The target is the SUKH-4 immunity protein from Asanoa.

Target sequence: MPTVDPEPFLARGFTLVESTFDERAMGSSRTVLTDGVIDVHLFNDRGERGVVAGVHGDTAYVIDVWARALGLDPAGSPGAIDEQVAWTLDHLSDLHAASERDPALGERLRDLNWEGVKQALDLAPDADHRDPRTWKRQP

Starting binder sequence: QEFELDEEALEVFMFLIQRFKDQKGVLKKNPTLMYRFKQALSNFIREQAKESGVPDEEADEMIRELEEFMDELFEELNR

Structure prediction before any mutation:
């Protein structure tokens, strides 16, 4: 299986910030790129591959969280890494605009990310990401 | 003053570890789940550090240690 190729982002003016390779985890990798407005993390872990993005210098989220936050078409499934890369590049101007103009973006990304966690782990519906004592379902 | 996360954080992490064990295959059905979960924990740790007056560099170190622990746990759960 090919690793996640950074060249499509490099061709769009992104620069390489960091590249790591962990032989202990069977060759898992993470590549971080930035264009000064958006940071992109391309990762390939044998159990998981994907694109994550964040406002430069801030928390990065799985690209589908961005799609939901911006009301855009789904960013593809995590198993379709080429679709996620293409989606990110096709919508880069939307990501830029939101990053520069929407002061509530960070909260919306965080909240949508948290909803995904709550659903996947069957946490309490009113679980608060800031208070782990609220995460268990009550009897 | 000491960072107040150790006992409560440990209890929550043990609850979540048990959740991952009880839901065999949950990571395969939700391939971004581990990354989403790491982000939620990082946000939590950063907010607790701000409330406790802990410097960002100490919070970053705690987050890094937690992420390494979760990566090791993930490897064990997928053996």
């Amino acid at each position: 299986m090919p690793t996640v190729d950074p060249e499509p982002f490099l061709a769009r003016g992104f620069t390489l910030v960091e590249s790591t390779f962990d032989e202990r985890a069977m060759g898992s990798s993470r590549t971080v790129l930035t264009d000064g407005v958006i940071d992109v993390h391309l990762f390939n872990d044998r159990g998981e591959r994907g694109v994550v993005a964040g406002v430069h210098g801030d928390t990065a989220y799985v690209i589908d969280v961005w799609a939901r936050a911006l009301g855009l078409d789904p960013a593809g499934s995590p198993g379709a890494i080429d679709e996620q890369v293409a989606w990110t590049l096709d919508h880069l101007s939307d990501l830029h605009a939101a990053s520069e103009r929407d002061p509530a973006l960070g909260e919306r990304l965080r909240d949508l990310n948290w909803e995904g966690v709550k659903q996947a782990l069957d946490l309490a519906p009113d679980a608060d990401h800031r208070d782990p004592r609220t995460w268990k379902r009550q009897p | 003053q000491e960072f107040e996360l150790d006992e409560e954080a440990l209890e929550v992490f043990m609850f979540l570890i048990q959740r991952f064990k009880d839901q065999k295959g949950v990571l395969k059905k939700n391939p971004t789940l581990m990354y989403r979960f790491k982000q939620a924990l990082s946000n939590f740790i950063r907010e607790q550090a701000k409330e406790s007056g802990v410097p960002d560099e100490e919070a970053d170190e705690m987050i890094r240690e937690l992420e390494e622990f979760m990566d090791e746990l993930f490897e064990e759960l997928n053996r």

All structures and outcomes here are computed predictions, not laboratory measurements.

## Candidate 1

Binder helix 2 takes three swaps: tyrosine 35 to isoleucine, phenylalanine 44 to tyrosine and glutamate 47 to leucine. Tyr35 touches target Val52 and Val62, Phe44 rests on target Arg130 and Pro132, and Glu47 pairs with target Arg110.

Predicted affinity rises, making this the running best. Ile35 meets target Phe43 and Val62, Tyr44 keeps the same partners, and Leu47 lies against target Arg130. Better nonpolar packing may outweigh the lost salt bridges, which include binder Arg36 to target Asp64.

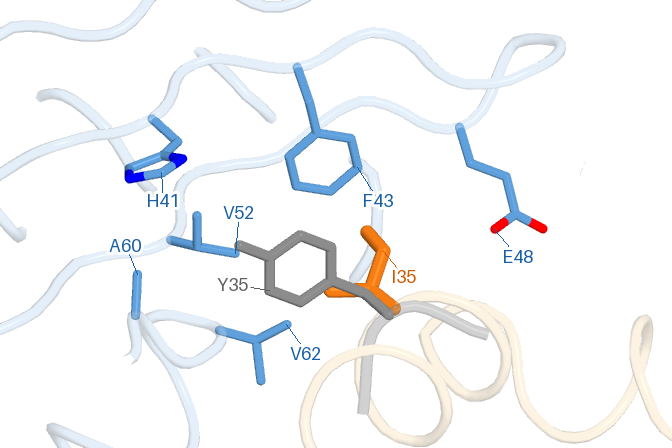
Tyrosine 35 to isoleucine near target Phe43, Val52 and Val62, with the old side chain gray, the new orange and target residues blue. Here and below, any dashes link polar atoms that lie close in one sampled model; a bond that most other predictions lack is treated as absent in the text.

## Candidate 2

The swaps are phenylalanine 13 to alanine, leucine 33 to lysine and arginine 36 to lysine. On the target, Phe13 touches Pro132 and Trp135, Leu33 covers Ala120 and Leu121, and Arg36 meets Val62 and Asn113.

The calculation strongly disfavors this set and finds no reliable bound arrangement. Removing hydrophobic bulk while placing charge against a nonpolar patch is a plausible cause.

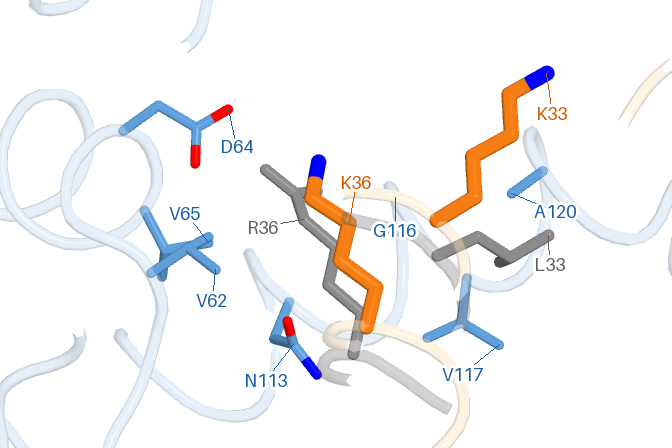
Arginine 36 and leucine 33 to lysine, near target Val62, Asn113 and Ala120.

## Candidate 3

Phenylalanine 15 to valine shrinks a helix 1 residue touching target Lys136, while arginine 46 to lysine alters a helix 2 residue grazing target Thr59.

Computed binding goes up, and both swaps carry forward. Val15 has no stable partner, and Lys46 hydrogen-bonds to target Thr59. Either the new bond or the reduced bulk could be responsible.

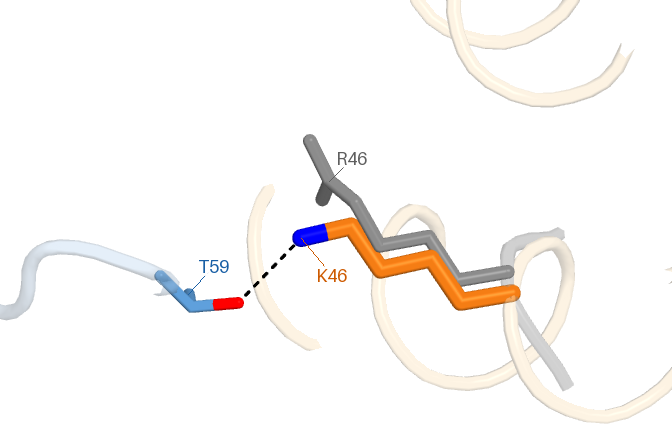
Arginine 46 to lysine beside target Thr59.

## Candidate 4

This candidate combines glutamate 8 to arginine, asparagine 30 to aspartate and glutamate 75 to lysine. The glutamates form salt bridges with target Arg133 and Arg46, respectively, and loop residue Asn30 touches target Ala120.

Predicted affinity falls sharply. Arg8 faces the like-charged target Arg133, Asp30 loses contact, and Lys75 pairs with target Asp22 instead. Reversing charges beside the target's arginines probably contributes.

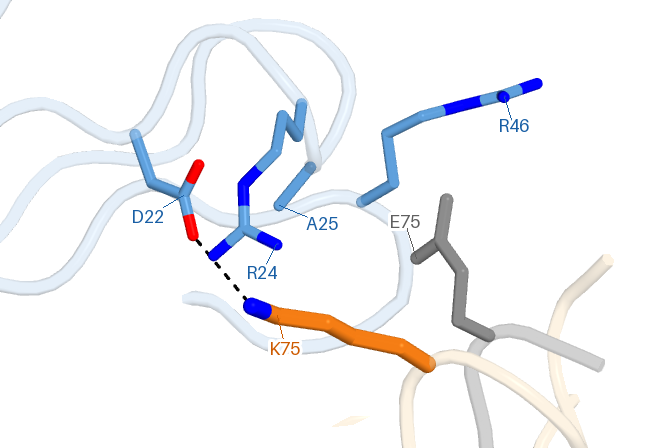
Glutamate 75 to lysine near target Asp22 and Arg46.

## Candidate 5

Glutamate 8 to tryptophan replaces the partner of target Arg133, and phenylalanine 74 to methionine changes a helix 3 contact with target Arg46.

The modelled interface deteriorates badly. Trp8 settles on target Pro132, which binder Ala9 and Phe13 leave, while Met74 retains its contact. The missing salt bridge, shared with candidate 4, is a suspect, though neither candidate isolates it.

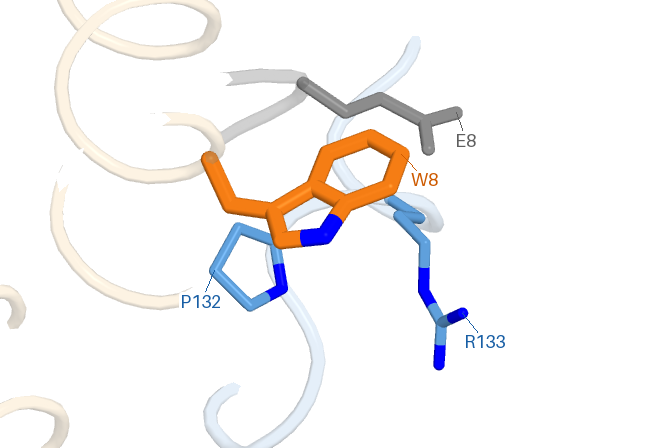
Glutamate 8 to tryptophan beside target Pro132 and Arg133.

## Candidate 6

The swaps are arginine 19 to tryptophan, arginine 36 to tyrosine and asparagine 43 to glutamine. Arg19 hydrogen-bonds to the backbone of target Leu121, Arg36 lies along target Val62 and Asn113, and Asn43 hydrogen-bonds to target Thr59 and Tyr61.

The predicted effect is strongly negative, and the binder cannot be placed with confidence. The bulky rings may crowd the interface, or the longer amide may miss its partners.

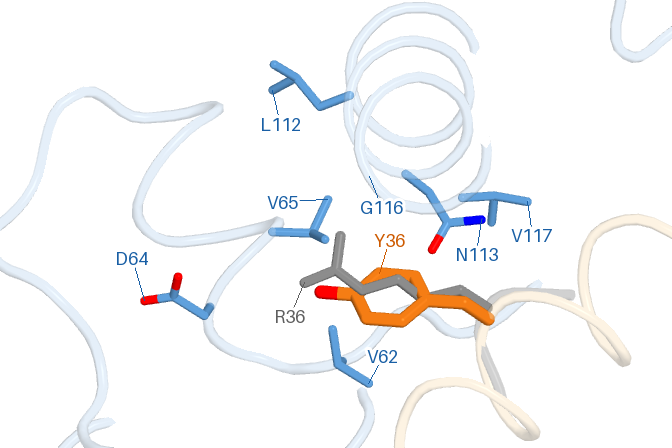
Arginine 36 to tyrosine near target Val62, Asp64 and Asn113.

## Candidate 7

Asparagine 30 to aspartate accompanies glutamine 39 to phenylalanine. Asn30 touches target Ala120, while Gln39 rests on target Thr59 and Tyr61 and hydrogen-bonds to the Ala60 backbone between them.

Computed binding goes down steeply, leaving no trustworthy complex to inspect. Phenylalanine cannot supply glutamine's hydrogen bond, but Asp30, also present in candidate 4, may contribute.

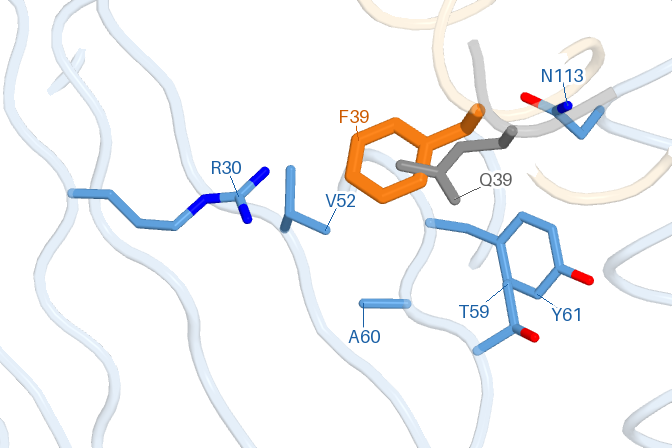
Glutamine 39 to phenylalanine near target Thr59, Ala60 and Tyr61.

## Candidate 8

The only swap is arginine 19 to isoleucine, in helix 1. The arginine touches target Leu121 and bonds to its backbone, close to the positive charge of target Arg137.

Predicted affinity rises greatly, giving a new running best. Ile19 nestles against target Leu121 and Trp135, binder Gln23 takes over the backbone bond, and binder Glu11 pairs with target Arg133. Trading charge repulsion for hydrophobic packing likely explains the gain. Binder Ala9 and Phe13 lose their contacts, as in candidates 4 and 5, so those appear dispensable here.

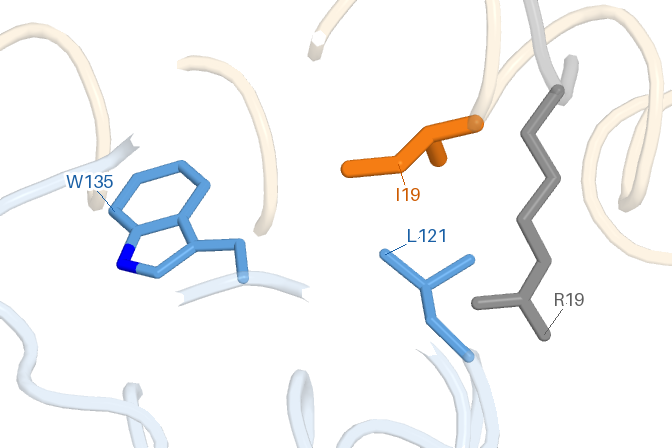
Arginine 19 to isoleucine beside target Leu121 and Trp135, with the old binder overlaid on the new pose.

## Candidate 9

Lysine 46 to arginine reverts the binder residue that hydrogen-bonds to target Thr59.

Computed binding holds level, and lysine stays. Arginine only brushes the threonine, so the bond seems to matter little, hinting that Val15 counts for more in candidate 3.

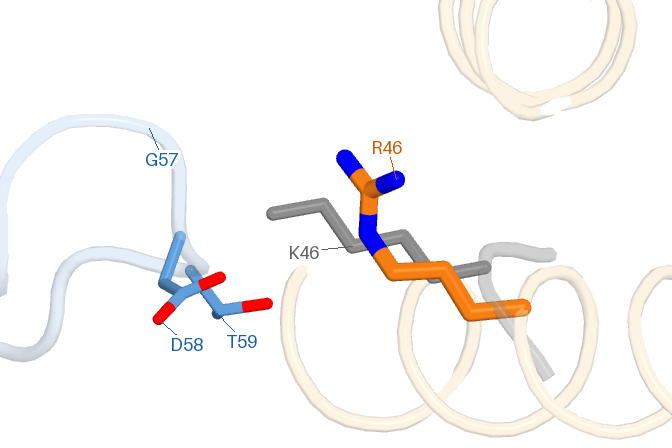
Lysine 46 to arginine near target Asp58 and Thr59.

## Candidate 10

Glutamate 72 to tyrosine replaces a helix 3 residue salt-bridged to target Arg24.

The predicted effect is neutral, and the swap is dropped. Tyr72 finds no lasting contact, suggesting that this bridge adds little.

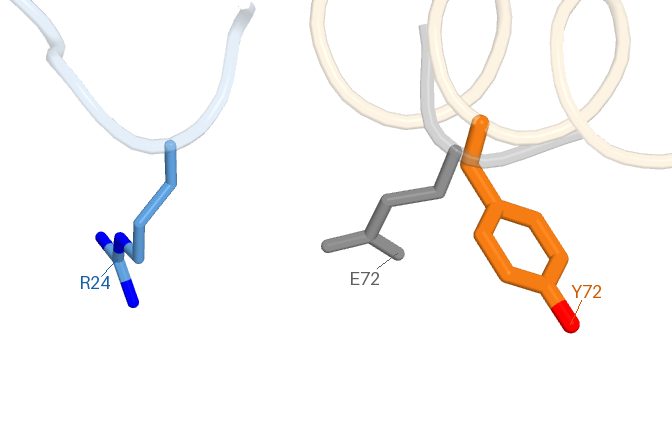
Glutamate 72 to tyrosine beside target Arg24.

## Candidate 11

This candidate makes three swaps: lysine 29 to glutamate, threonine 32 to lysine and arginine 36 to methionine. Lys29 has no regular partner, Thr32 touches target Val62, and Arg36 touches that valine and hydrogen-bonds to target Asn113.

The modelled interface improves, and all three join the running best. Glu29 remains unengaged, while Lys32 pairs with target Asp64 and bonds to the backbone of target Pro78. Met36 fits against target Val62, Asn113 and Gly116, keeping its own backbone bond to Asn113. Lysine plausibly satisfies the acid while flexible methionine covers the adjacent surface.

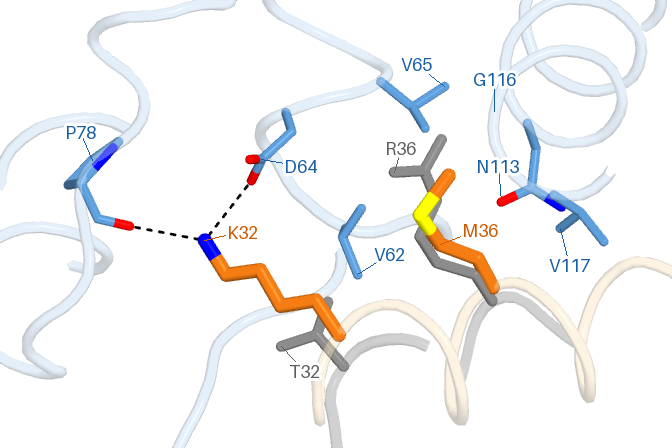
Arginine 36 to methionine and threonine 32 to lysine, near target Asp64, Pro78 and Asn113.

## Candidate 12

The swaps are proline 31 to alanine, glutamine 39 to lysine and glutamate 75 to asparagine. The old residues engage target Glu48, the Thr59 to Tyr61 loop and Arg46, respectively.

Predicted affinity is essentially unchanged, so none is kept. Ala31 and Lys39 preserve their partners, including the backbone bond to target Ala60, while Asn75 gives up the salt bridge. Lysine can apparently stand in as a hydrogen-bond donor.

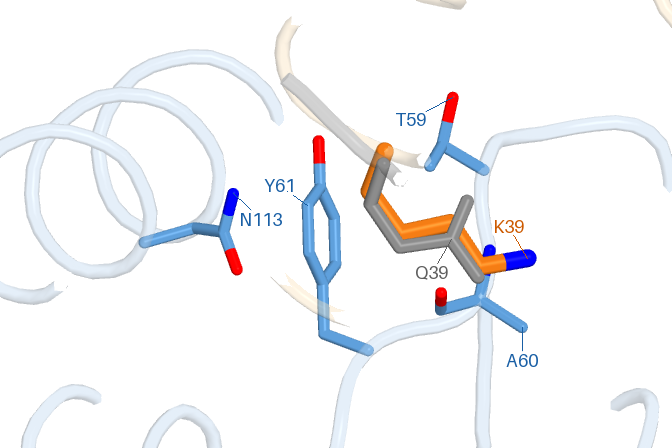
Glutamine 39 to lysine near target Thr59, Ala60 and Tyr61.

## Candidate 13

Leucine 27 to glutamine and leucine 41 to methionine alter contacts with target Leu121 and Trp135, respectively.

The pair is disfavored by the calculation. Met41 still reaches the tryptophan, but Gln27 disengages and binder Lys32 loses its bond to target Pro78. Reduced hydrophobic cover on target Leu121 is one likely cost.

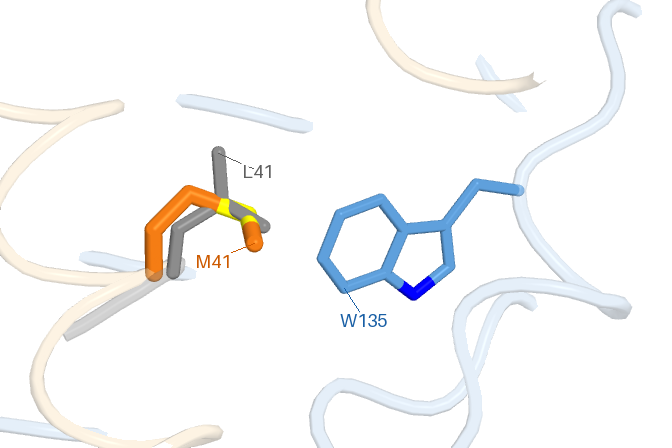
Leucine 41 to methionine beside target Trp135.

## Candidate 14

Glutamine 23 to lysine comes with proline 55 to serine and glutamate 75 to asparagine. Gln23 bonds to the backbone of target Leu121, loop residue Pro55 lacks a partner, and Glu75 pairs with target Arg46.

The calculation shows no preference, and the running best stands. Lys23 keeps the packing without the bond, Ser55 stays free, and Asn75 hydrogen-bonds to the arginine, perhaps partly replacing the bridge.

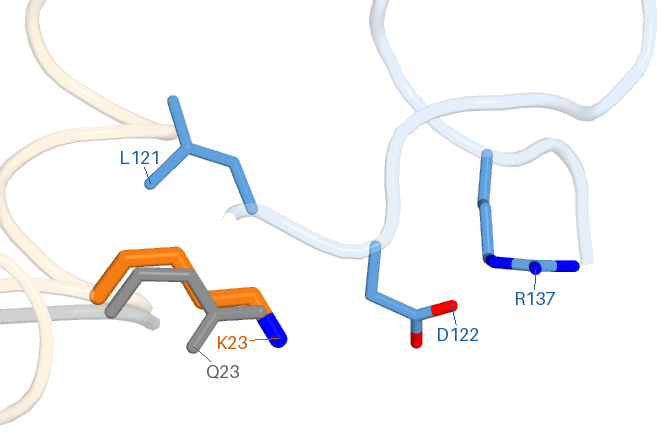
Glutamine 23 to lysine near target Leu121, Asp122 and Arg137.

## Candidate 15

The swaps are leucine 33 to lysine, tyrosine 44 to phenylalanine and glutamate 75 to leucine. Leu33 covers target Ala120 and Leu121, Tyr44 rests on target Arg130 and Pro132, and Glu75 pairs with target Arg46.

Computed binding goes down. Phe44 keeps its partners, but Lys33 loses target Leu121 and Leu75 merely skims the arginine. As in candidate 2, charge at position 33 may suit the nonpolar patch poorly.

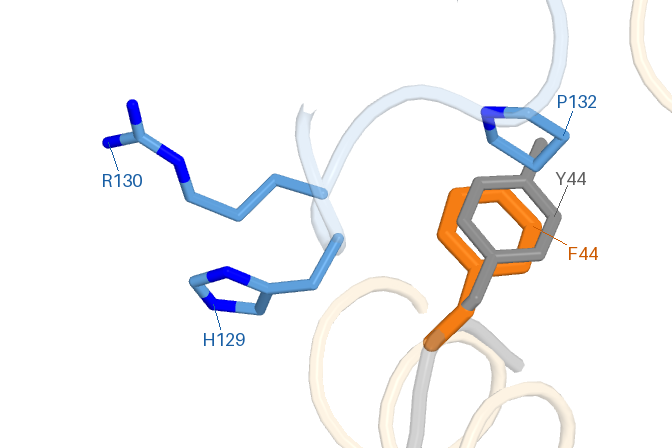
Tyrosine 44 to phenylalanine near target Arg130 and Pro132.

## Candidate 16

Asparagine 30 to serine changes a loop residue that by now has no persistent target contact.

Predicted affinity stays about level, and asparagine is retained. Ser30 is equally unengaged, which probably explains the indifference.

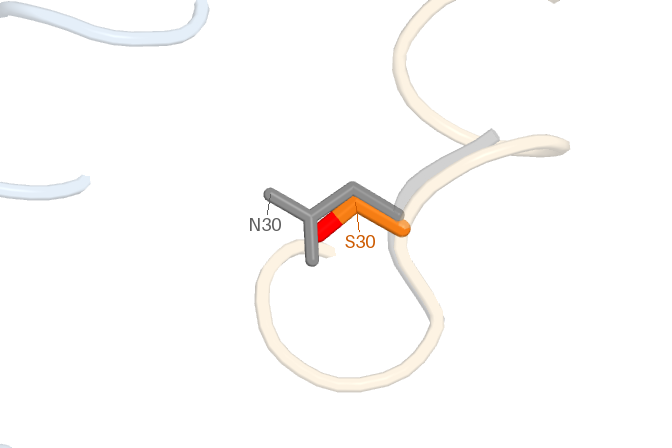
Asparagine 30 to serine, with no target residue near enough to draw.

## Candidate 17

Tyrosine 44 to lysine replaces the ring lying on target Arg130 and Pro132.

The predicted effect is negative. Lys44 touches the same residues, so the contacts alone do not explain it. A broad ring may fit better than a flexible cation beside arginine.

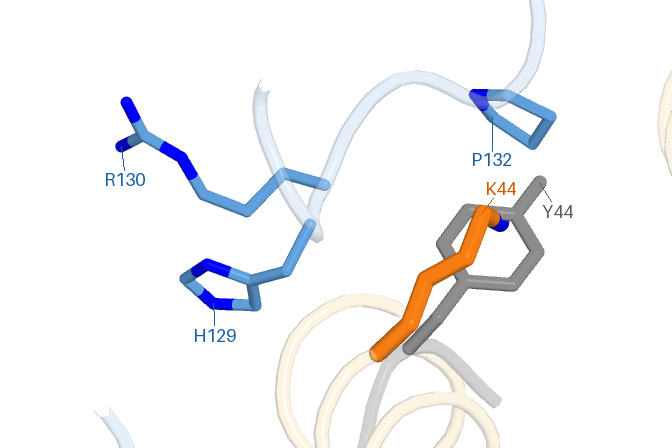
Tyrosine 44 to lysine near target His129, Arg130 and Pro132.

## Candidate 18

The swaps are proline 31 to alanine, aspartate 71 to serine and glutamate 75 to asparagine. Pro31 touches target Glu48, and both acids pair with target Arg46, with Asp71 also near target Asp45.

The modelled interface deteriorates. Ala31 adds a backbone bond to target Glu48, Ser71 loses contact, and Asn75 holds the arginine by a hydrogen bond. Since candidate 12 tolerates Ala31 and Asn75, the likely cost is losing Asp71, or both acids together.

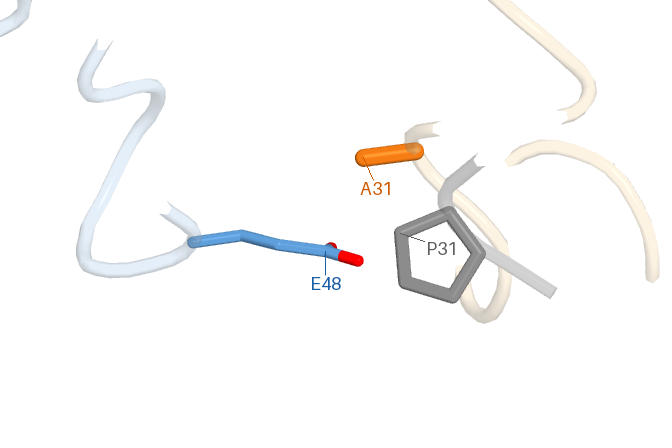
Proline 31 to alanine beside target Glu48.

## The resulting design

Candidate 11, which inherits the swaps of candidates 1, 3 and 8, is the best overall. Its interface is confidently modelled, and the calculation strongly favors it over the start.

Final binder sequence: QEFELDEEALEVFMVLIQIFKDQKGVLKENPKLMIMFKQALSNYIKLQAKESGVPDEEADEMIRELEEFMDELFEELNR

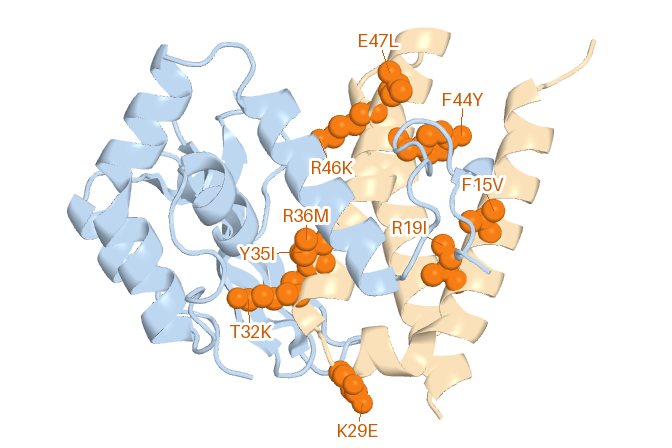
The final complex, with the target pale blue, the binder pale orange and side chains that differ from the start as orange spheres.

## What the predictions favor

The predictions favor hydrophobic cover over target Leu121 and Trp135, supplied by binder Ile19, Leu27, Leu33, Phe37 and Leu41. Isoleucine in place of arginine at 19 has the clearest support. Along helix 2, they favor tyrosine over lysine at 44 and, within combined swaps, nonpolar residues at 35, 36 and 47 with a lysine at 32 facing target Asp64.

The favored designs also keep hydrogen-bonding side chains at 39 and 43 for the target's Thr59 to Tyr61 loop, and acids facing target Arg133 and Arg46. Binder positions 46 and 72 look more tolerant.

Features to avoid, inferred from disfavored combinations, are polar or charged residues at 27 and 33, aromatic rings at 36 and 39, aspartate at 30, positive charge at 8, and removal of both acids at 71 and 75.